Engineer: The target is the bacterial enamine deaminase RidA: MADVPGQQTPSYPFSRAMRAGDFVYISGQIGVKADGKLADGFDAQSRQTMDNIVAALKEQGLTTADVVKCTVMIGDMAKWPEFNTIYRSYFKEGQFPARSAFGANGLALGAALEVDCIAYAPLKGKAK

The starting antibody Fv is: VH: QVQLVQSGAEVKKPGSSVKVSCKASGYTFTNYAMSWVRQAPGQGLEYLGIIVIFLHLTNYNEKFKGRVTITADKSTSTAYMELSSLRSEDTAVYYCARGRPIYELLDDYENVWGQGTMVTVSS VL: DVVMTQSPLSLPVTLGQPASISCRSSQSLVDSKGNTDLYWFQQRPGQSPRRLIYKASNRASGVPDRFSGSGSGTDFTLKISRVEAEDVGVYYCMQSREWPWTFGQGTKLEIK

In silico complex, binder last:
């Protein structure tokens, strides 16, 4: 389907991130590169997906150290061990967030996986 | 009606910085990637970088070694490209160009370019 | 960086005659899904570039059917079946397989 000249495409019906109290909810990320295309292959998509999580956290002044929960959706669960190897490199050993992971029969744009995360980011002034 | 209108020509001294603006209209600004391309007089085209505005993802051409910064202001539908530590070889016309839509499987999107901004670097 | 090499760099053509421009990439432009990330652009004198062909062989909307693209892997061709006066300009191939995206040197098409 081709873009129609002069017509506007509506805004997407989801936010990149939302704060609720002390928590920041990061919308599900897929392996879209900075050129708008999905990365090529499961390994590259896994790295790009996690890089996109890191980028979304950075916009909020946060790092993966602030993450308390992630949800992982994988198109082919046979790839679970490969994903875990990549995933663990984004966190400090012993400081992994809680996680749910499961298979999905289809993801946006045909992505191989999707990840969302929740960060704990209390609003603080200066100490004392 | 999709338009990209760039800021006017600039004359700069070596070592200074330039920031070119690209104002978008006629479409939902955040739904598309935006790229920056330059063309030295009588020469070909080269990419400087690209931004996926909705995701705040950028990628820069390593050739410029961190001299390029690409940003976007969603409230004014305006993208910016800043090139620092200018050299005479940075003299070129700088274009913004609308890239692919995000979260759509659309290859035949309207490829729109700005009118170009001449940046001249001379002492 | 992927190097894109065009030939010829200058192409004088008689009005109404066919024209053919070649482009070679330093590596394959085919992704794992079989898509070919090769594009052709036209830049008329004094104008911004305009995309003619996407994914090696697909005409962009509004592009006359006298333009066609073909090729595979690393070797690509843009053909104009019957050159018209408005076709004067510089033609660039471009790859989007690997960042940074790179253009060929350009082929200047002139009417004899």
């Amino acid at each position: 389907m081709a873009d129609v000249p002069g017509q506007q495409t509506p805004s997407y019906p989801f936010s990149r991130a939302m704060r609720a109290g002390d928590f920041v909810y990061i919308s599900g990320q897929i392996g879209v590169k900075a050129d708008g295309k999905l990365a090529d292959g499961f390994d590259a998509q896994s790295r790009q997906t996690m890089d996109n999580i890191v980028a979304a956290l950075k916009e909020q002044g946060l790092t993966t150290a602030d993450v308390v929960k992630c949800t992982v959706m994988i198109g082919d669960m046979a790839k679970w061990p490969e994903f875990n190897t990549i995933y663990r490199s984004y966190f400090k050993e012993g400081q992994f967030p809680a996680r749910s992971a499961f298979g999905a029969n289809g993801l946006a744009l045909g992505a191989a996986l999707e990840v969302d995360c929740i960060a704990y980011a209390p609003l603080k002034g200066k100490a004392k | 009606q999709v338009q990209l209108v760039q800021s006017g020509a600039e004359v700069k001294k070596p070592g200074s910085s330039v920031k070119v603006s690209c104002k978008a209209s006629g479409y939902t600004f955040t739904n598309y990637a935006m790229s920056w391309v330059r063309q030295a007089p009588g020469q070909g085209l080269e990419y400087l970088g690209i931004i996926v505005i909705f995701l705040h993802l950028t990628n820069y051409n390593e050739k410029f070694k961190g001299r390029v910064t690409i940003t976007a202001d969603k409230s004014t539908s305006t993208a910016y490209m800043e090139l620092s530590s200018l050299r005479s070889e940075d003299t070129a016309v700088y274009y913004c160009a609308r890239g692919r839509p995000i979260y759509e499987l659309l290859d035949d999107y309207e490829n729109v370019w700005g009118q170009g901004t001449m940046v001249t670097v001379s002492s | 960086d992927v190097v894109m090499t065009q030939s010829p760099l200058s192409l004088p053509v008689t009005l109404g005659q066919p024209a053919s421009i070649s482009c070679r990439s330093s590596q394959s432009l085919v992704d794992s899904k079989g898509n070919t990330d090769l594009y052709w652009f036209q830049q008329r004198p004094g104008q911004s570039p305009r995309r003619l062909i996407y994914k090696a062989s697909n005409r962009a909307s509004g592009v006359p059917d006298r333009f066609s693209g073909s090729g595979s892997g690393t070797d690509f061709t843009l053909k104009i079946s019957r050159v018209e006066a408005e076709d004067v300009g510089v033609y660039y191939c471009m790859q989007s397989r690997e960042w940074p995206w790179t253009f060929g040197q350009g082929t200047k098409l002139e009417i004899k």

Where do they meet?

Analyst: Mostly on target loops. Heavy CDR-H1 and CDR-H3 meet the target's N-terminal stretch, while CDR-H2 and CDR-H3 cover a hydrophobic patch around target Tyr12, Phe14, Ile30 and Leu109. Both chains meet the loop carrying target Ala34, Asp35, Lys37 and Asp40. Numbering is sequential along each chain. Every structure and binding effect here is predicted by computation, with nothing measured at the bench.

Engineer: How does heavy Asn31→Asp / light Asp31→Glu fare?

Analyst: It ranks worse, so the start remains the baseline. Heavy Asn31 in CDR-H1 hydrogen-bonds to the backbone of target Pro10 and rests against Tyr12, while light Asp31 in CDR-L1 only grazes target Asp40. The variant has no reliable pose, so its contacts are unknown. Aspartate lacks asparagine's side-chain hydrogen-bond donor, which may contribute.

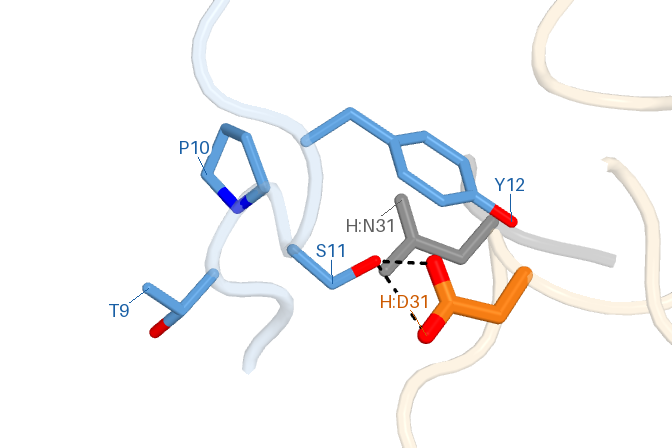
Heavy Asn31→Asp near target Pro10 and Tyr12, with the old side chain gray, the new one orange and target residues blue. Throughout, dashed lines are the polar contacts of just the one model drawn; the text counts only contacts that most of the models share.

Engineer: What about heavy Tyr27→Ile / Asn31→Asp / Leu57→Tyr?

Analyst: A predicted loss, again without a dependable pose. In the baseline, heavy Tyr27 in CDR-H1 brushes target Gln8, and heavy Leu57 in CDR-H2 lies against target Ala34 and Asn52, where tyrosine might be too bulky. Heavy Asp31 is common to both trials, but neither isolates it.

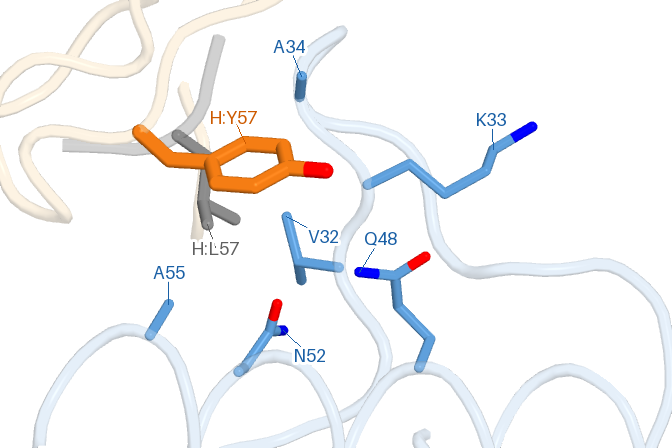
Heavy Leu57→Tyr beside target Ala34, Asn52 and Ala55.

Engineer: And light Ser96→Asp / Trp101→His, in CDR-L3?

Analyst: That ranks better and becomes the baseline. Light Ser96 hydrogen-bonds to target Lys37; aspartate keeps the backbone bond and adds packing and a salt bridge. Light Trp101 simply rests on target Asp35, whereas histidine also hydrogen-bonds to it. Both plausibly suit this charged loop, although heavy Arg100 loses its contact with target Asp35 and its bond to Gly36.

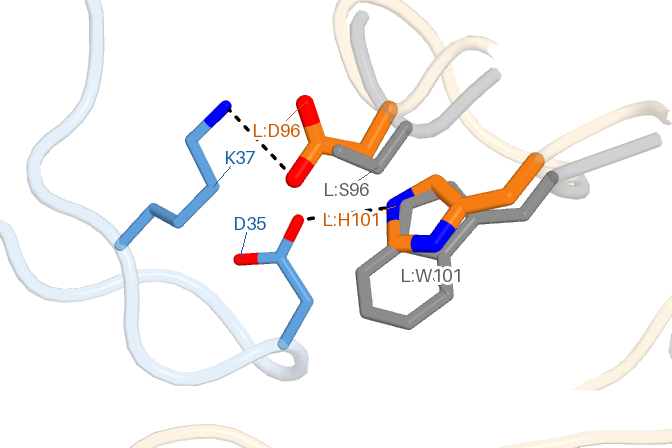
Light Ser96→Asp / Trp101→His with target Asp35 and Lys37.

Engineer: What does heavy Phe54→Leu / Leu105→Trp do?

Analyst: It ranks worse. Heavy Phe54 in CDR-H2 sits against target Tyr12 and Phe14, and heavy Leu105 in CDR-H3 against target Leu109. The variant cannot be placed with confidence, so lost aromatic packing and crowding by tryptophan are only possibilities.

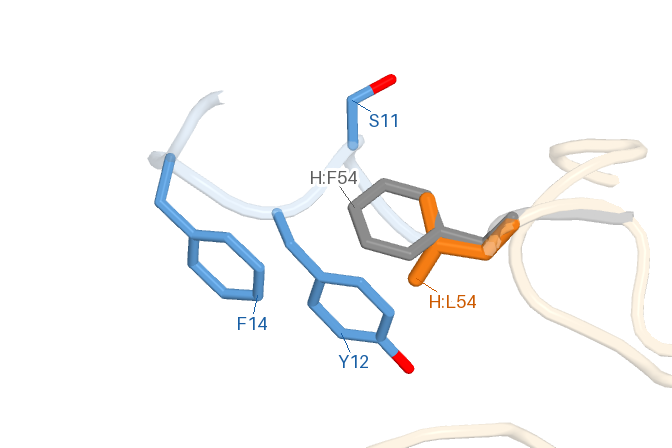
Heavy Phe54→Leu next to target Ser11, Tyr12 and Phe14.

Engineer: Take heavy His56→Gly / light Asp37→Asn / light His101→Tyr.

Analyst: The ranking hardly moves, and the baseline stays. Glycine gives up heavy His56's hydrogen bond and packing with target Glu59. At light 37 in CDR-L1, the salt bridge to target Lys37 becomes a hydrogen bond. Light Tyr101 meets target Asp35 as histidine does, suggesting that either polar ring can serve.

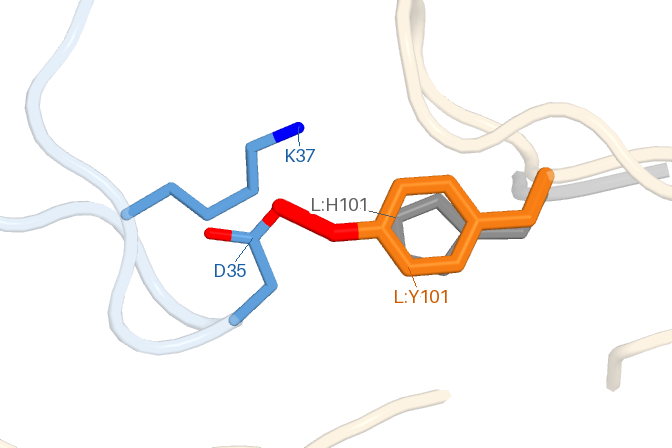
Light His101→Tyr near target Asp35 and Lys37.

Engineer: How about heavy Phe54→Glu / Leu55→Glu?

Analyst: The pair gives a predicted loss, with no trustworthy pose. Baseline heavy Phe54 covers target Tyr12 and Phe14, while heavy Leu55 touches target Val32 and bonds through its backbone to Arg16. Burying carboxylates on that largely hydrophobic surface is probably costly, even with an arginine nearby.

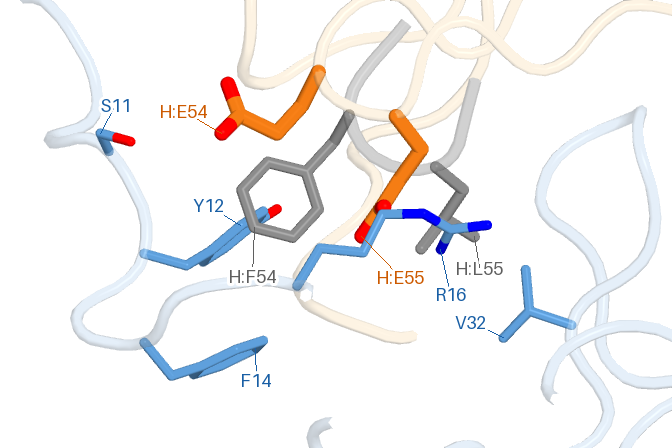
Heavy Phe54→Glu / Leu55→Glu laid onto the earlier design's pose, with target Tyr12, Phe14, Arg16 and Val32.

Engineer: And heavy Thr30→Asn / heavy Glu110→His / light Asp37→Trp?

Analyst: About level, so the baseline is unchanged. Neither heavy position holds the target firmly before or after. Light Trp37 replaces the salt bridge to target Lys37 with packing, and light Asp96 stops packing there. New contacts, heavy Glu104 with target Tyr12 and light Lys33 with target Gly110, may compensate.

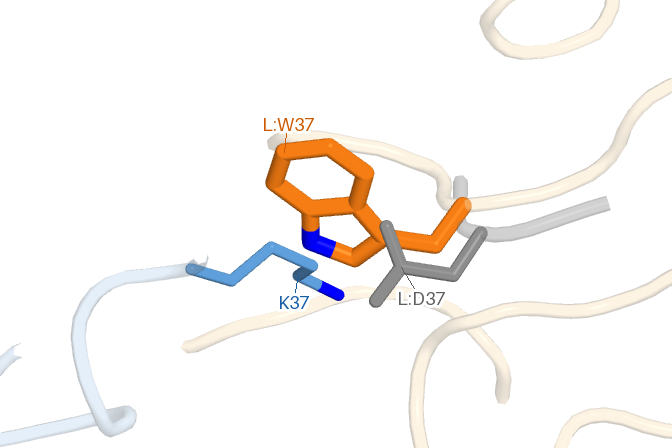
Light Asp37→Trp beside target Lys37.

Engineer: What happens with light Asp31→Tyr / Asp37→Val?

Analyst: It ranks far worse, and its pose is uncertain. The edits remove light Asp31's like-charge approach to target Asp40 and light Asp37's salt bridge to target Lys37. That does not explain the drop: relieving repulsion should help, and the asparagine and tryptophan variants at light 37 stay level without the bridge.

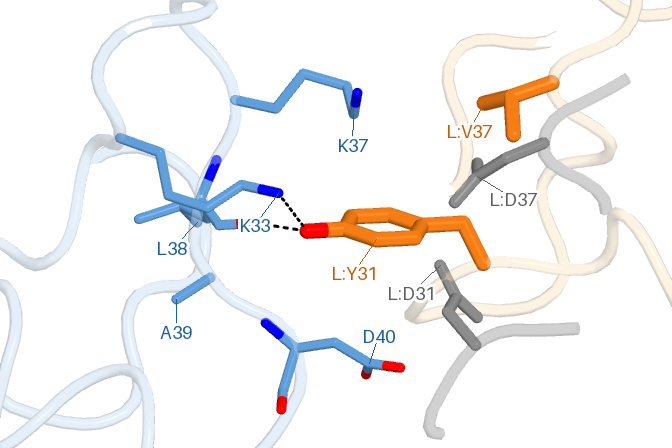
Light Asp31→Tyr / Asp37→Val with target Lys33, Lys37 and Asp40.

Engineer: Where does heavy Thr58→Met / Glu104→Thr / Leu106→Ser land?

Analyst: It is a predicted gain, and all three edits carry forward. Heavy 58 in CDR-H2 only skims target Ala34 either way. In CDR-H3, heavy 104 stays marginal near target Leu109, and heavy 106 has no lasting contact before or after. The benefit may be indirect, since heavy Arg100 now packs against target Asp35 and heavy Ile102 against target Tyr12.

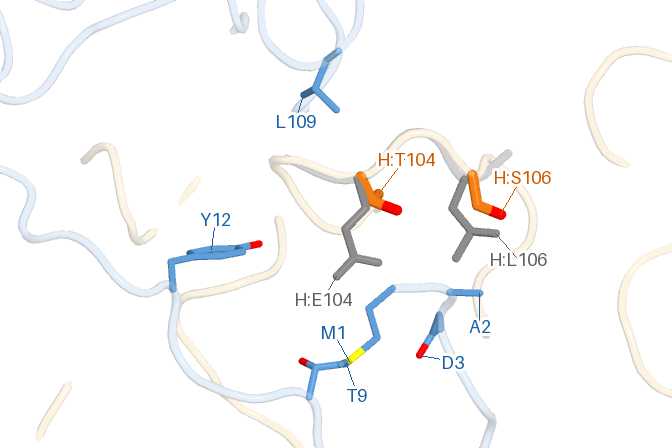
Heavy Glu104→Thr / Leu106→Ser near target Met1, Asp3, Tyr12 and Leu109.

Engineer: What about heavy Tyr103→Leu / Leu105→Lys?

Analyst: That ranks worse. Both CDR-H3 positions keep their partners: target Tyr12, Phe14, Ile30 and Leu109 for heavy 103, and target Leu109 for heavy 105. However, target Tyr12 loses its bond to heavy Asn31's backbone and its packing with heavy Ile102. The original side chains may help hold their neighbors in place.

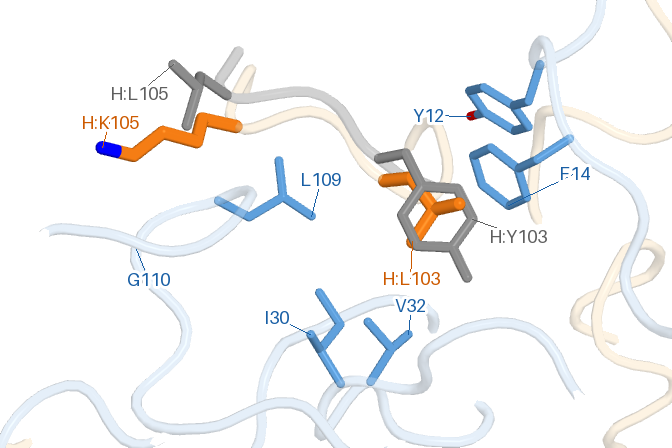
Heavy Tyr103→Leu / Leu105→Lys among target Tyr12, Phe14, Ile30 and Leu109.

Engineer: And heavy Tyr27→Leu / Thr104→Val?

Analyst: A predicted loss. Both positions make only glancing contacts before and after, but heavy Thr28 and Asn31 lose their hydrogen bonds to target Thr9, Pro10 and Tyr12. Heavy Tyr27 may support the shape of CDR-H1, though the valine could also matter.

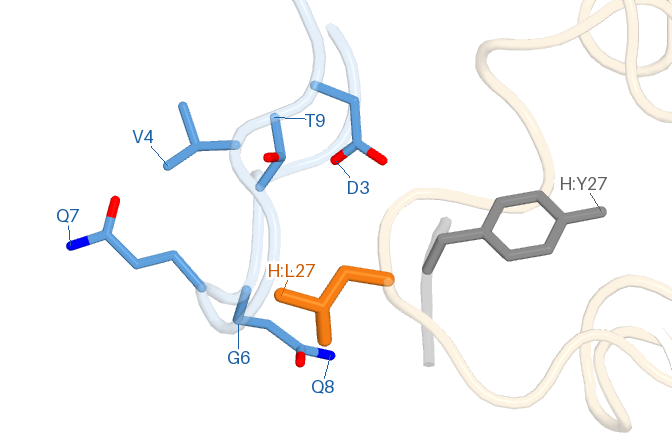
Heavy Tyr27→Leu beside target Asp3, Gln7, Gln8 and Thr9.

Engineer: How does heavy Val52→Ala / Ser106→Leu compare?

Analyst: It ranks far better and is the new baseline. Heavy Val52 in CDR-H2 lies against target Ala34 and Asp35; alanine stays against Ala34 and gains a backbone-to-backbone hydrogen bond with it, perhaps because a smaller side chain lets the loops approach. Restored heavy Leu106 reaches target Asp3, where serine has no stable contact. Heavy Ala33 also gains packing with target Asp35, and heavy Tyr103 with target Val32, while heavy framework Lys74 forms a salt bridge with target Glu59. The trial does not separate the two edits.

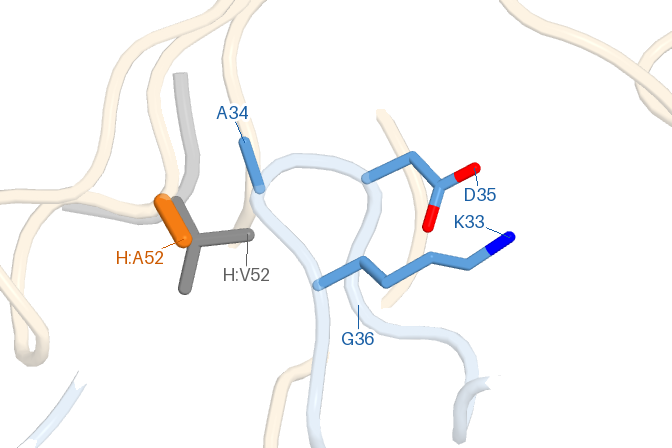
Heavy Val52→Ala with target Lys33, Ala34, Asp35 and Gly36.

Engineer: Consider heavy Tyr32→Phe / heavy Tyr103→Val / light Ser32→Leu.

Analyst: The predicted loss is large. Without the hydroxyl, heavy Phe32 still touches target Asp3 and Thr9 but no longer hydrogen-bonds to them. Heavy Val103 keeps target Tyr12 and Leu109 but loses Phe14, Ile30 and Val32. Light Leu32 trades a side-chain hydrogen bond to target Asp40 for packing. Any of these could contribute.

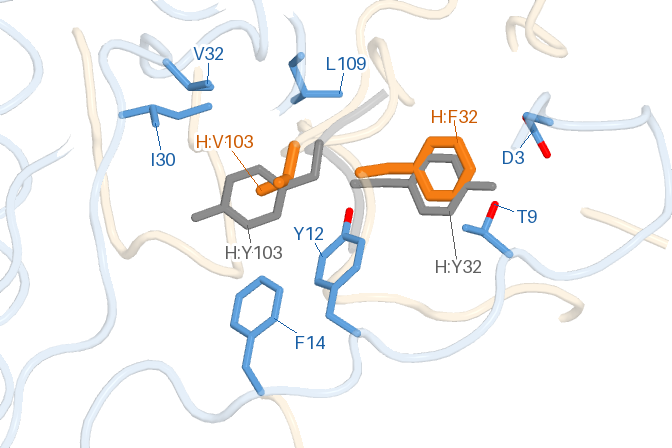
Heavy Tyr32→Phe / Tyr103→Val with target Asp3, Thr9, Tyr12, Phe14 and Ile30.

Engineer: What of heavy Tyr27→His / Leu57→His?

Analyst: It ranks worse. Heavy His27 exchanges packing against target Gln8 for a backbone hydrogen bond. Heavy His57 keeps leucine's partners, reaches target Ala55 and bonds to Asn52, while heavy Lys74's salt bridge disappears. These contacts give no clear explanation; the new bonds may not repay the cost of burying polar rings.

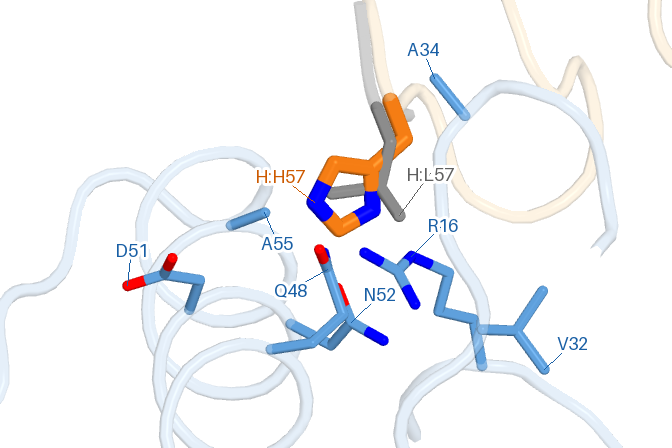
Heavy Leu57→His near target Ala34, Asn52 and Ala55.

Engineer: And heavy Leu106→Ala / light Asp37→Trp?

Analyst: Essentially a tie, so the baseline holds. Heavy Ala106 gives up target Asp3 and just brushes Ala2, while light Trp37 again swaps its salt bridge for packing against target Lys37. This tolerance hints that heavy Ala52 matters more than Leu106 in their joint predicted gain.

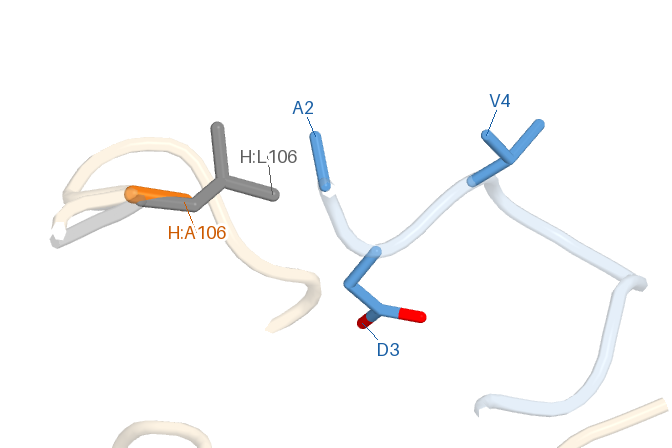
Heavy Leu106→Ala beside target Ala2, Asp3 and Val4.

Engineer: How about heavy His56→Lys / light Asp37→Trp?

Analyst: No appreciable change, and neither edit is kept. Heavy Lys56 lies against target Glu59 as histidine does, forming no salt bridge, and light Trp37 rests on target Lys37. Heavy Lys74 loses its bridge here and in the preceding trial, so that contact looks dispensable.

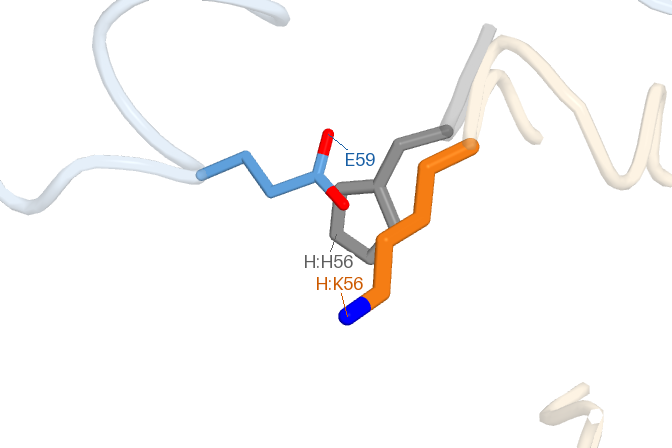
Heavy His56→Lys next to target Glu59.

Engineer: What does heavy Ile50→Gly / heavy Arg100→Tyr / light Arg97→Lys give?

Analyst: A predicted loss. Glycine removes most of heavy Ile50's packing against target Ala34 and Asp35. Heavy Tyr100 keeps target Gly36 and Lys37 but loses Asp35. Light Lys97, though still positive, lacks arginine's salt bridge to target Asp40. Together they appear to loosen the modelled hold on this loop.

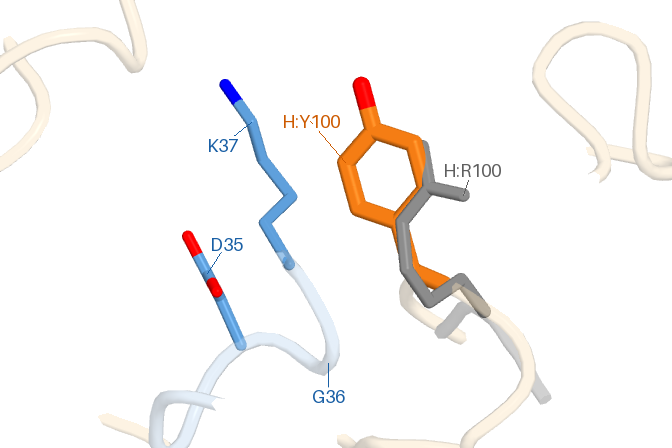
Heavy Arg100→Tyr with target Asp35, Gly36 and Lys37.

Engineer: Which design ranks best overall?

Analyst: The one carrying heavy Val52→Ala / Thr58→Met / Glu104→Thr and light Ser96→Asp / Trp101→His, with heavy 106 back at leucine. It ranks far better than the start, and its predicted interface is confident.

Its sequence is: VH: QVQLVQSGAEVKKPGSSVKVSCKASGYTFTNYAMSWVRQAPGQGLEYLGIIAIFLHLMNYNEKFKGRVTITADKSTSTAYMELSSLRSEDTAVYYCARGRPIYTLLDDYENVWGQGTMVTVSS VL: DVVMTQSPLSLPVTLGQPASISCRSSQSLVDSKGNTDLYWFQQRPGQSPRRLIYKASNRASGVPDRFSGSGSGTDFTLKISRVEAEDVGVYYCMQDREWPHTFGQGTKLEIK

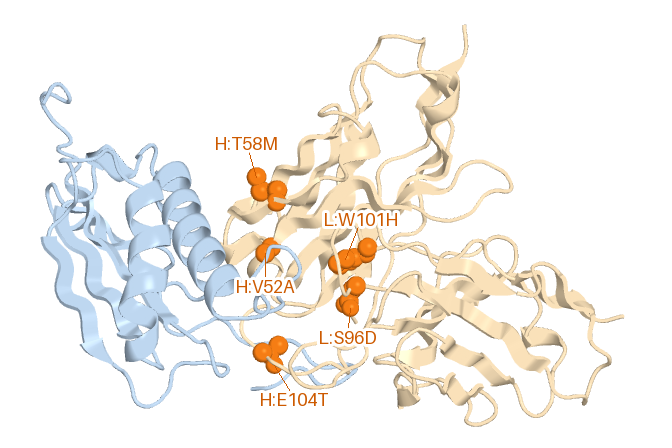
The whole final complex, with the target pale blue, the binder pale orange and side chains that differ from the start as orange spheres.

Engineer: So what does this target want from a binder?

Analyst: The predictions favor a close, complementary fit to the target loop from Ala34 to Asp40. That means a small residue at heavy 52, packing from heavy Ile50 and Arg100, an acid at light 96 for target Lys37, a hydrogen-bonding ring at light 101 for target Asp35, and light Ser32 and Arg97 for target Asp40.

On the hydrophobic patch they favor aromatic heavy Phe54 and Tyr103, with leucines at heavy 55, 57 and 105 nearby. Along the target's N-terminal stretch they favor hydrogen bonds from heavy Thr28, Asn31 and Tyr32, with heavy Tyr27 retained. Heavy 56 and 106 appear tolerant, and light 37 accepts asparagine or tryptophan.

They disfavor acids at heavy 31, 54 and 55, smaller side chains at heavy 54 and 103, and light Tyr31 paired with Val37. Because every trial combines edits, each single-position preference remains an inference.